The starting design is a nanobody that rests all three of its CDR loops against its target, a peptidyl-prolyl cis-trans isomerase. The structures and outcomes here are computed rather than measured, so every statement about binding is a prediction from a modeled interface.

Target: MSTVKNGSSVKVHYRGTLNDGTEFDSSYERGETLDFQVGTGQMIPGFDSGVVGMTAGETKTITIEPEMGYGNVNPQAITEVAKTQFPDDFDFAIGATVHGQGPQGPIMAKILAENPDTIQLDFNHPLAGETLTFEVEMVEIS

Starting design: QVQLVESGGGLVQAEGSLRLSCLVSGDISSLAIMGWYRQAPGKQREFVARIGSNGSPEYADSVRGRFTISKDNSKKTLYLQMGSLQPEDTAVYYCRLTGVRIYWGQGTQVTVSS

A model of the two together, with the target as the first chain:
């Protein structure tokens, strides 16, 4: 019985979900396995380490905390922006994504709050602070 | 599969500028983080800059204010505009794309003469 160890070449299927159950990524949607060599830095660390010990045909749930995934929330990436920087009829819906031009090119942020003259925007990566849940199916170990 | 090809490296005088490009081929996650790393002779590869799927940049302290990362999603190209270059910026610069899987380019040499 072959088990995954550092150095193993593997083919997996996976489905990734956020804390609220929202699916953010899936190999099944792309119609092909994710193929990599374990322990060589080809995958984010939490995913890479999480498949160690699996056997072919096994399905395993891997939970990856933010520090091992896409990072913790950076409070300095949350900032106040004047409403005058937006069109007069702009809808400042809380939780909505805004697209704009930053000093360094195109940028997206999430609206966290609306104040009288400003809005609070979150410029963190969309998955910052999220615990990632992967359901992993081990298809092949070589 | 995803491939990353860097270009734009070369020899430049101190205080000069260079613009690096990284062309991405293949299907990439809309949530992928793209970035630049560098490795000077005899040193470990170190972080330079990254840009999230939302366009928000992050820089190493050593380059903040001098380098600008950007991307053009329609051209599938990542850029690093490097200004006020110093000899200590001499390194091979690597493009990196991080989804669940991590991809690296082959690197492009940047040499800053004094």
């Amino acid at each position: 019985m072959s088990t995954v160890k550092n150095g193993s070449s593997v083919k997996v299927h996976y489905r990734g979900t956020l804390n609220d159950g929202t699916e953010f990524d899936s190999s099944y949607e792309r119609g092909e396995t994710l193929d990599f060599q374990v322990g060589t830095g080809q995958m984010i660390p939490g995913f890479d380490s999480g498949v160690v010990g699996m056997t072919a045909g096994e399905t395993k749930t891997i939970t990856i905390e933010p520090e091992m995934g896409y990072g913790n929330v950076n409070p300095q990436a949350i900032t106040e922006v004047a409403k005058t920087q937006f069109p007069d009829d702009f809808d400042f819906a809380i939780g909505a994504t805004v697209h704009g031009q930053g000093p360094q090119g195109p940028i997206m942020a999430k609206i966290l709050a609306e104040n009288p003259d400003t809005i609070q925007l979150d410029f963190n990566h969309p998955l910052a602070g999220e615990t990632l849940t992967f359901e992993v199916e081990m298809v092949e170990i070589s | 599969q995803v491939q990353l090809v860097e270009s734009g490296g070369g020899l430049v005088q101190a205080e000069g500028s260079l613009r690096l490009s990284c062309l991405v081929s293949g299907d990439i996650s809309s949530l992928a983080i793209m970035g630049w790393y560098r490795q000077a002779p005899g040193k470990q590869r170190e972080f330079v800059a990254r840009i999230g799927s939302n366009g928000s940049p992050e820089y190493a302290d050593s380059v903040r204010g001098r380098f600008t990362i950007s991307k053009d999603n329609s051209k599938k190209t990542l850029y690093l505009q490097m200004g006020s270059l110093q000899p200590e910026d001499t390194a091979v610069y690597y493009c990196r794309l991080t989804g669940v899987r991590i991809y690296w380019g082959q690197g492009t040499q940047v040499t800053v003469s004094s």

Numbering runs sequentially along each chain, not by an antibody scheme. In CDR3, the binder's Val100 sits in a hydrophobic pocket formed by target Tyr14, Met43, Phe47 and Phe134, flanked by binder Arg101 and Ile102. CDR1 lies against target Tyr70 and the loop around His125, while CDR2 meets target Gln104, Met108 and Phe123. Substituted residues always belong to the binder, and the residues they touch belong to the target. Each variant is built on the current lead, initially the starting design, and compared with it.

The first variant combines Gly99→Ser and Ile102→Leu in CDR3. Gly99 only grazes Ile44 and Tyr70, while Ile102 packs against Gln42 and Met43 and shares a backbone hydrogen bond with Gln42. What the pair does, in the prediction, is reduce binding. The model cannot place this variant reliably, so there are no new contacts to read and no way to single out either substitution. Both are dropped.

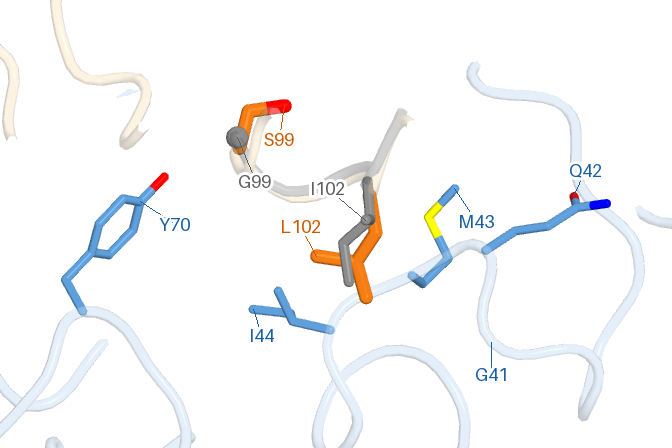
Gly99→Ser and Ile102→Leu near target Gln42, Met43, Ile44 and Tyr70, with old side chains gray, new ones orange and target residues blue. The close-ups each come from a single predicted structure, whose polar contacts are dashed; a bond that most other predictions lack is treated as absent in the text.

Ser56→Thr alters a CDR2 residue that hydrogen-bonds to the backbone of Phe123. As I read the prediction, this is a non-event for binding. Threonine makes the same bond, and its extra methyl group apparently finds nothing useful to touch. The lead keeps serine.

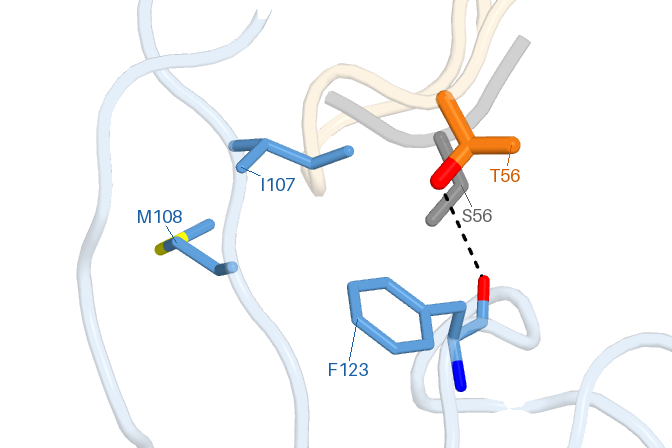
Ser56→Thr beside target Ile107, Met108 and Phe123.

Next come Ile33→Lys and Thr98→Asn. Ile33, in CDR1, packs against Tyr70 and His125, and Thr98, in CDR3, brushes Ile44 and Tyr70. Edited this way, the binder is expected to bind far less strongly, and no dependable pose emerges. Putting a charge where a hydrocarbon side chain meets two rings is a plausible cause, though Asn98 may share the blame. Neither is kept.

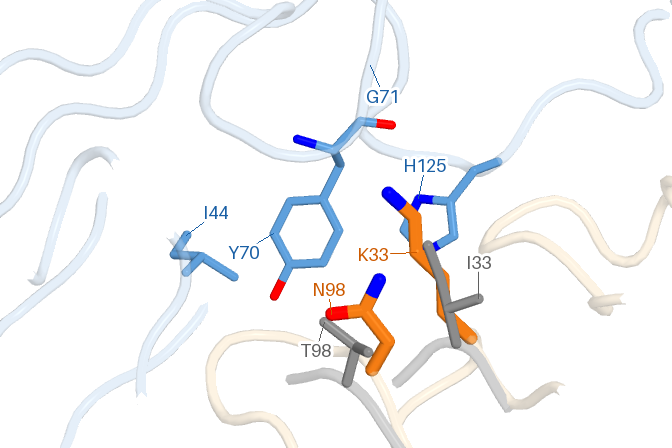
Ile33→Lys and Thr98→Asn, laid onto the earlier design's pose, near target Ile44, Tyr70 and His125.

Another variant pairs Leu31→Asp with Ile102→Leu. Leu31, in CDR1, lies against Phe24, Pro126 and Leu127, and its backbone hydrogen-bonds to His125. Ile102 holds its place along Gln42 and Met43. The predicted effect is strongly unfavorable, and the binder's position again becomes uncertain. Aspartate would probably pay heavily for shedding water in such a nonpolar patch, but Leu102 has now appeared in both this variant and the first, so it is also suspect. The lead is unchanged.

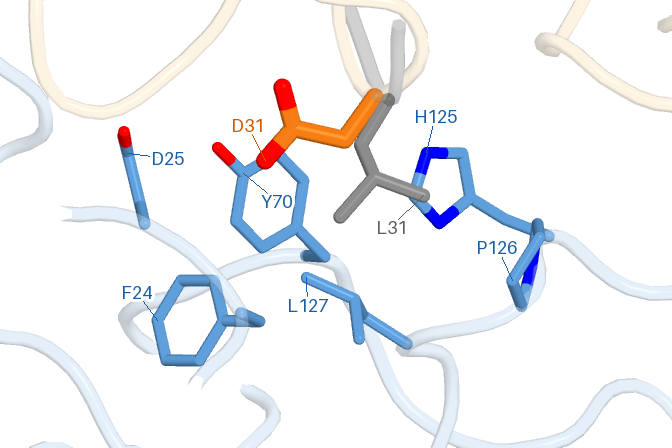
Leu31→Asp, laid onto the earlier design's pose, near target Phe24, His125, Pro126 and Leu127.

Gly52→Leu and Val100→Leu enlarge residues in CDR2 and CDR3. Gly52 hardly reaches His125, while Val100 occupies the pocket and forms a backbone hydrogen bond with Ile44. If both substitutions are made, binding is predicted to be better. Leu52 now packs on His125. Leu100 keeps the backbone bond and the aromatic contacts, and packs on Leu34 and Ile44 in place of Met43. Nearby, binder Leu31 trades Phe24 for Tyr70. Fuller hydrophobic packing probably explains the gain, although the two leucines cannot be credited separately. This becomes the current lead.

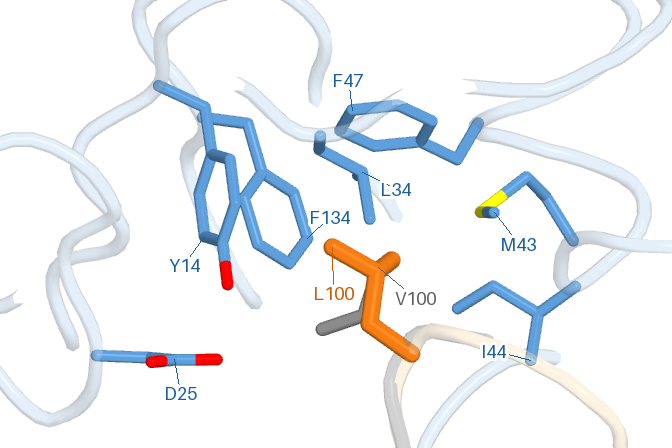
Val100→Leu among target Tyr14, Leu34, Met43, Ile44, Phe47 and Phe134.

Ser56→Phe and Tyr59→Glu both fall in CDR2. Ser56 has its hydrogen bond to the Phe123 backbone, and Tyr59 has only slight contact with Gln104. Following these substitutions, the modeled complex shows improved binding. Phe56 gives up the hydrogen bond and packs against Ala77, Ile107 and Phe123, while Glu59 remains peripheral. The contacts point to the ring, which covers a nonpolar patch that serine is too small to use, but that is an inference. Both are carried forward.

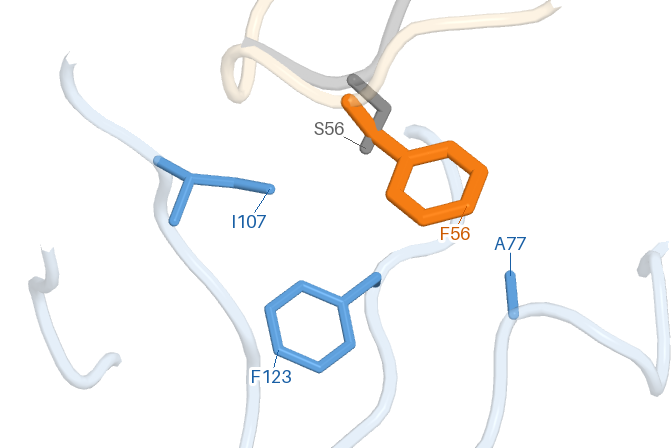
Ser56→Phe beside target Ala77, Ile107 and Phe123.

Phe56→Tyr adds a hydroxyl to the ring lying on Ala77, Ile107 and Phe123. What it does, according to the model, is leave binding about as it was. Tyrosine packs against the same residues and gains no hydrogen bond, which suggests that the ring does the work. Phenylalanine stays.

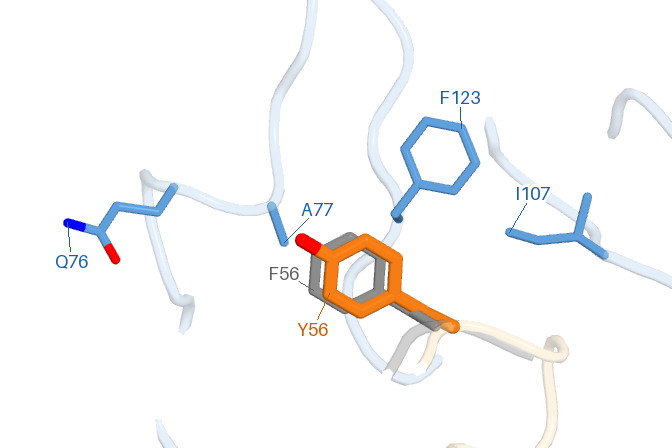
Phe56→Tyr beside target Gln76, Ala77, Ile107 and Phe123.

The next variant carries Ile33→Leu, Thr98→Val and Gly99→Phe. Ile33 rests on Tyr70 and His125, Thr98 grazes Ile44, and Gly99 grazes Ile44 and Tyr70. I read the computed result as a loss for binding. Leu33 and Val98 keep their predecessors' contacts, and Phe99 adds packing on Phe24, Asp25 and Tyr70, plus a backbone hydrogen bond to Tyr70. However, binder Ser53 and Asn54 lose hydrogen bonds to His125 and Met108, respectively. The bulky ring may shift how the binder sits, though it is not tested alone. None of the three is kept.

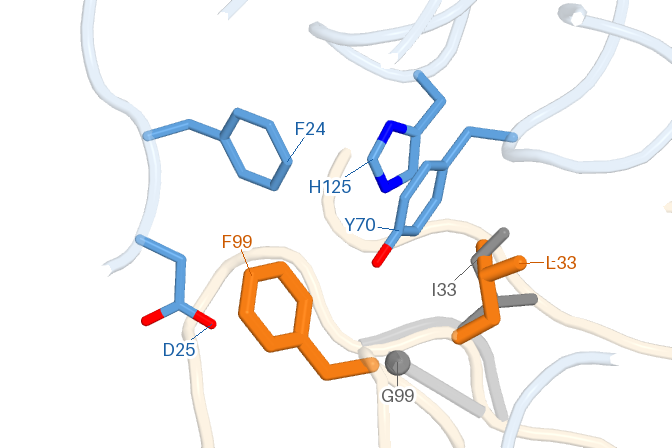
Gly99→Phe and Ile33→Leu near target Phe24, Asp25, Tyr70 and His125.

Leu31→Met comes with Arg101→Val. In the current lead, Leu31 packs on Tyr70, His125 and Leu127, while Arg101 lies on Met43 and hydrogen-bonds to the backbone of Asp35. With these substitutions, the binder is expected to hold the target less strongly. Met31 keeps the backbone bond to His125 and exchanges Tyr70 for Pro126. Val101 still touches Met43 but loses the bond to Asp35. That loss is the most visible cost, although methionine may also fit less well. Both are discarded.

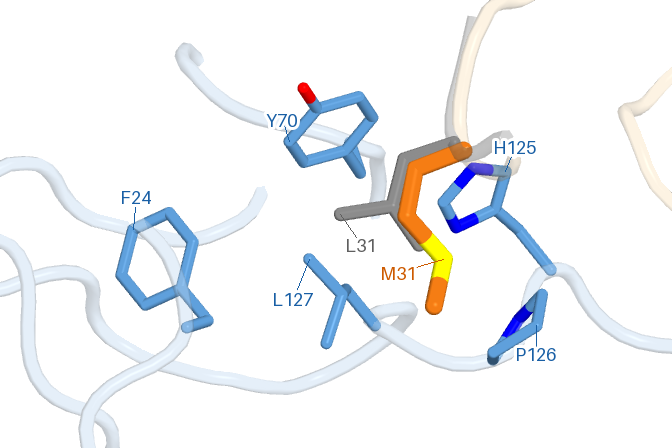
Leu31→Met near target Tyr70, His125, Pro126 and Leu127.

Pro57→Thr and Gly99→Arg replace a CDR2 proline that packs on Gln104 and the glycine that skims Ile44 and Tyr70. The computed verdict is strongly unfavorable. Thr57 gains a hydrogen bond to Gln104 and Arg99 a salt bridge with Asp25, but the arginine also comes close to the positive charge of target Arg30. Binder Ile33 loses Tyr70, and binder Ser53 loses its bond to His125. Charge repulsion and altered loop shapes may outweigh the new polar contacts, since proline and glycine both have unusual backbone preferences. The lead stands.

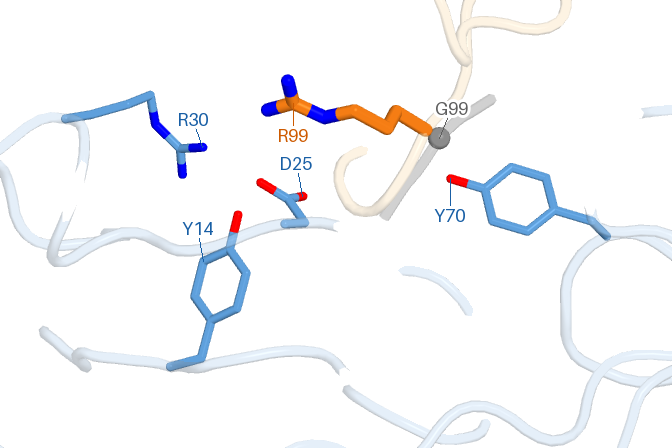
Gly99→Arg near target Tyr14, Asp25, Arg30 and Tyr70.

Asn54→Thr and Phe56→Leu act on CDR2. Asn54 packs on Met108, pairs backbone to backbone with it, and also hydrogen-bonds to the backbones of Met108, Phe123 and Asn124. Phe56 covers Ala77, Ile107 and Phe123. If both are made, predicted binding is comparable. Thr54 retains the backbone pairing and the bond to Phe123, and packs on Met108, Phe123 and Pro126. Leu56 reaches only Phe123. Either both changes are neutral or their effects cancel, and the variant is not adopted.

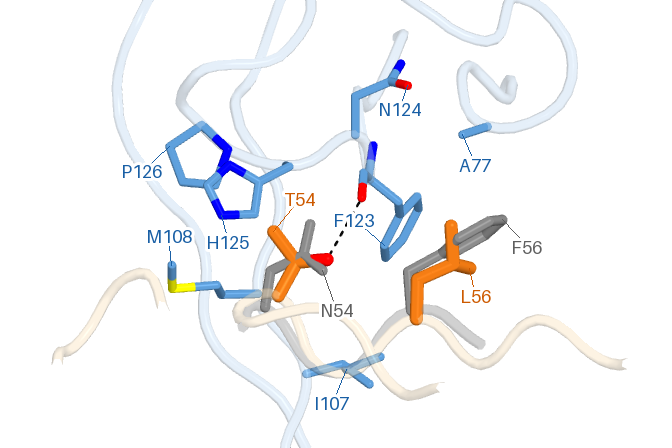
Asn54→Thr and Phe56→Leu near target Ala77, Ile107, Met108, Phe123 and Pro126.

Asn54→Met is paired with Ile102→Met. Asn54 has its hydrogen bonds to Met108, Phe123 and Asn124, and Ile102 now packs on Met43 and Ile44 while bonding to the Gln42 backbone. Following these substitutions, the modeled complex shows severely impaired binding. Met102 reproduces the old contacts. Met54 keeps the backbone pairing and packs on Met108, Ala109 and Pro126, but makes no side-chain hydrogen bonds, and binder Leu52 and Ser53 both lose hold of His125. A long nonpolar side chain probably suits this stretch of polar backbone poorly, though Met102 cannot be cleared. Neither is kept.

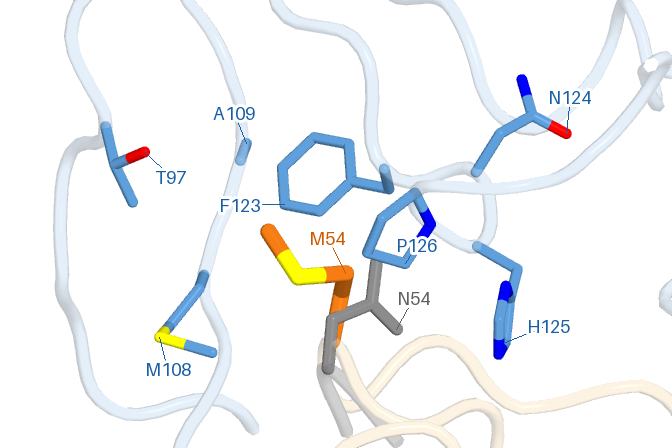
Asn54→Met near target Met108, Ala109, Phe123, Asn124 and Pro126.

Asn54→Thr now appears alone, replacing the same asparagine between Met108, Phe123 and Asn124. What it does, in the model, is boost binding. Thr54 keeps the backbone pairing with Met108 and the hydrogen bond to Phe123, and packs against both. Elsewhere, binder Leu52 gains Asn124 and binder Glu58 bonds to Asn74, while binder Phe56 slips off Ile107. Threonine seems to offer a compact fit while preserving a useful polar anchor. The result also suggests that Leu56 cancelled this benefit earlier. Thr54 enters the lead.

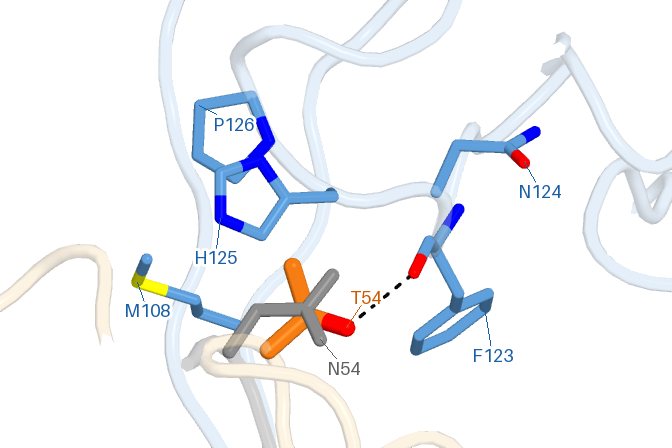
Asn54→Thr near target Met108, Phe123, Asn124 and Pro126.

Gly99→Lys, also alone, changes the residue that lightly touches Ile44 and Tyr70. The way I read the prediction, it is a loss for binding. Lysine touches the same residues just as lightly, so the contacts do not explain the result. Every variant replacing Gly99 has fared worse, which may mean the loop needs glycine's small size or backbone freedom. Glycine stays.

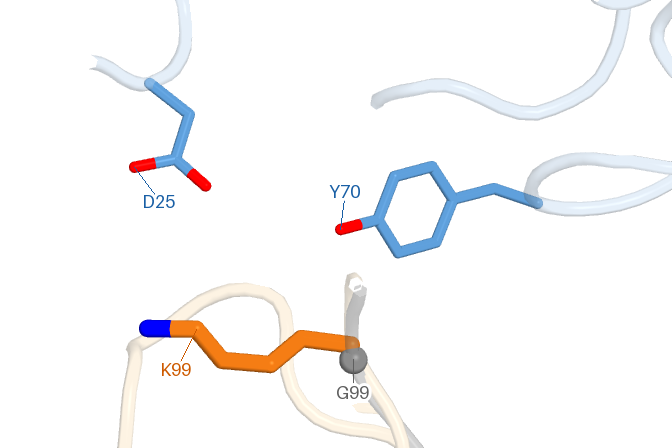
Gly99→Lys near target Asp25 and Tyr70.

Leu52→Ser, Thr54→Asn and Phe56→Ser take CDR2 back toward its starting form. Leu52 packs on Asn124 and His125, Thr54 on Met108 and Phe123, and Phe56 on Ala77 and Phe123. So edited, the binder is predicted to bind less strongly. Asn54 and Ser56 recover their original hydrogen bonds, but Ser52 touches only His125 and the packing on Ala77 and Phe123 disappears. On this face, close packing appears to be worth more than extra hydrogen bonds. The lead is retained.

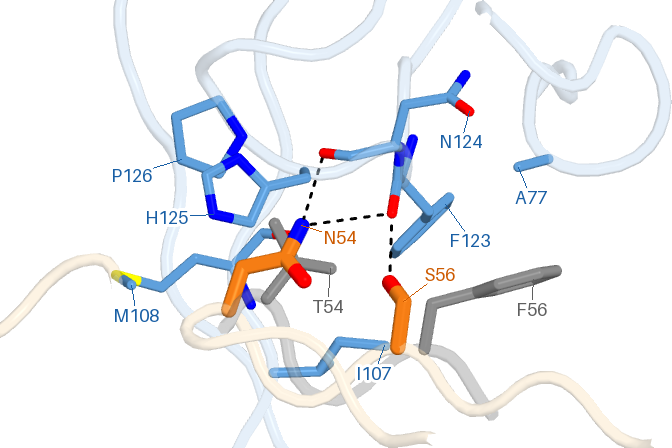
Thr54→Asn and Phe56→Ser near target Ala77, Met108, Phe123 and Asn124.

Ser29→Asp, Glu59→Tyr and Thr98→Met change one residue in each loop. Ser29 has no consistent target contact, Glu59 skirts Gln104, and Thr98 just reaches Ile44. The predicted effect is favorable. Met98 packs against Ile44 and Tyr70, Asp29 only brushes Tyr70, and Tyr59 makes no lasting contact. Methionine's longer nonpolar reach is the likeliest explanation, though it is not isolated. All three are carried forward.

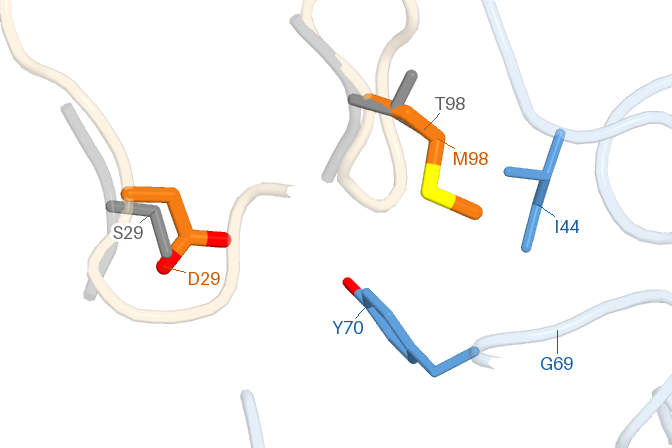
Thr98→Met and Ser29→Asp near target Ile44, Gly69 and Tyr70.

That variant is the best design overall, with a confidently modeled interface and far better predicted binding than the start. It differs from the start by Ser29→Asp, Gly52→Leu, Asn54→Thr, Ser56→Phe, Thr98→Met and Val100→Leu.

Final design: QVQLVESGGGLVQAEGSLRLSCLVSGDIDSLAIMGWYRQAPGKQREFVARILSTGFPEYADSVRGRFTISKDNSKKTLYLQMGSLQPEDTAVYYCRLMGLRIYWGQGTQVTVSS

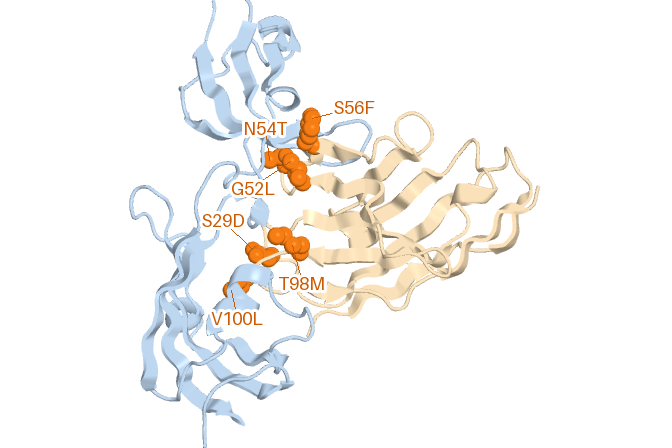
The whole final complex, with the target pale blue, the binder pale orange and the side chains that differ from the start as orange spheres.

For this target, the predictions favor hydrophobic packing anchored by hydrogen bonds to its backbone. In the binder's CDR3, that means leucine at 100 for the pocket of target Tyr14, Leu34, Ile44, Phe47 and Phe134, probably methionine at 98, and glycine at 99, with Arg101 and Ile102 left to hold target Asp35 and Gln42. In CDR1, nonpolar Leu31 and Ile33 suit the surface running from target Tyr70 to His125 and Leu127. In CDR2, the predictions favor leucine at 52, a small hydrogen-bonding threonine at 54, and an aromatic ring at 56 against target Ala77 and Phe123.

They disfavor replacing Gly99 and, on the weaker evidence of combined substitutions, putting charges at 31 or 33, placing a long nonpolar side chain at 54, shortening Arg101, or changing Pro57 or Ile102. A new hydrogen bond or salt bridge is not enough to improve predicted binding when the surrounding fit suffers.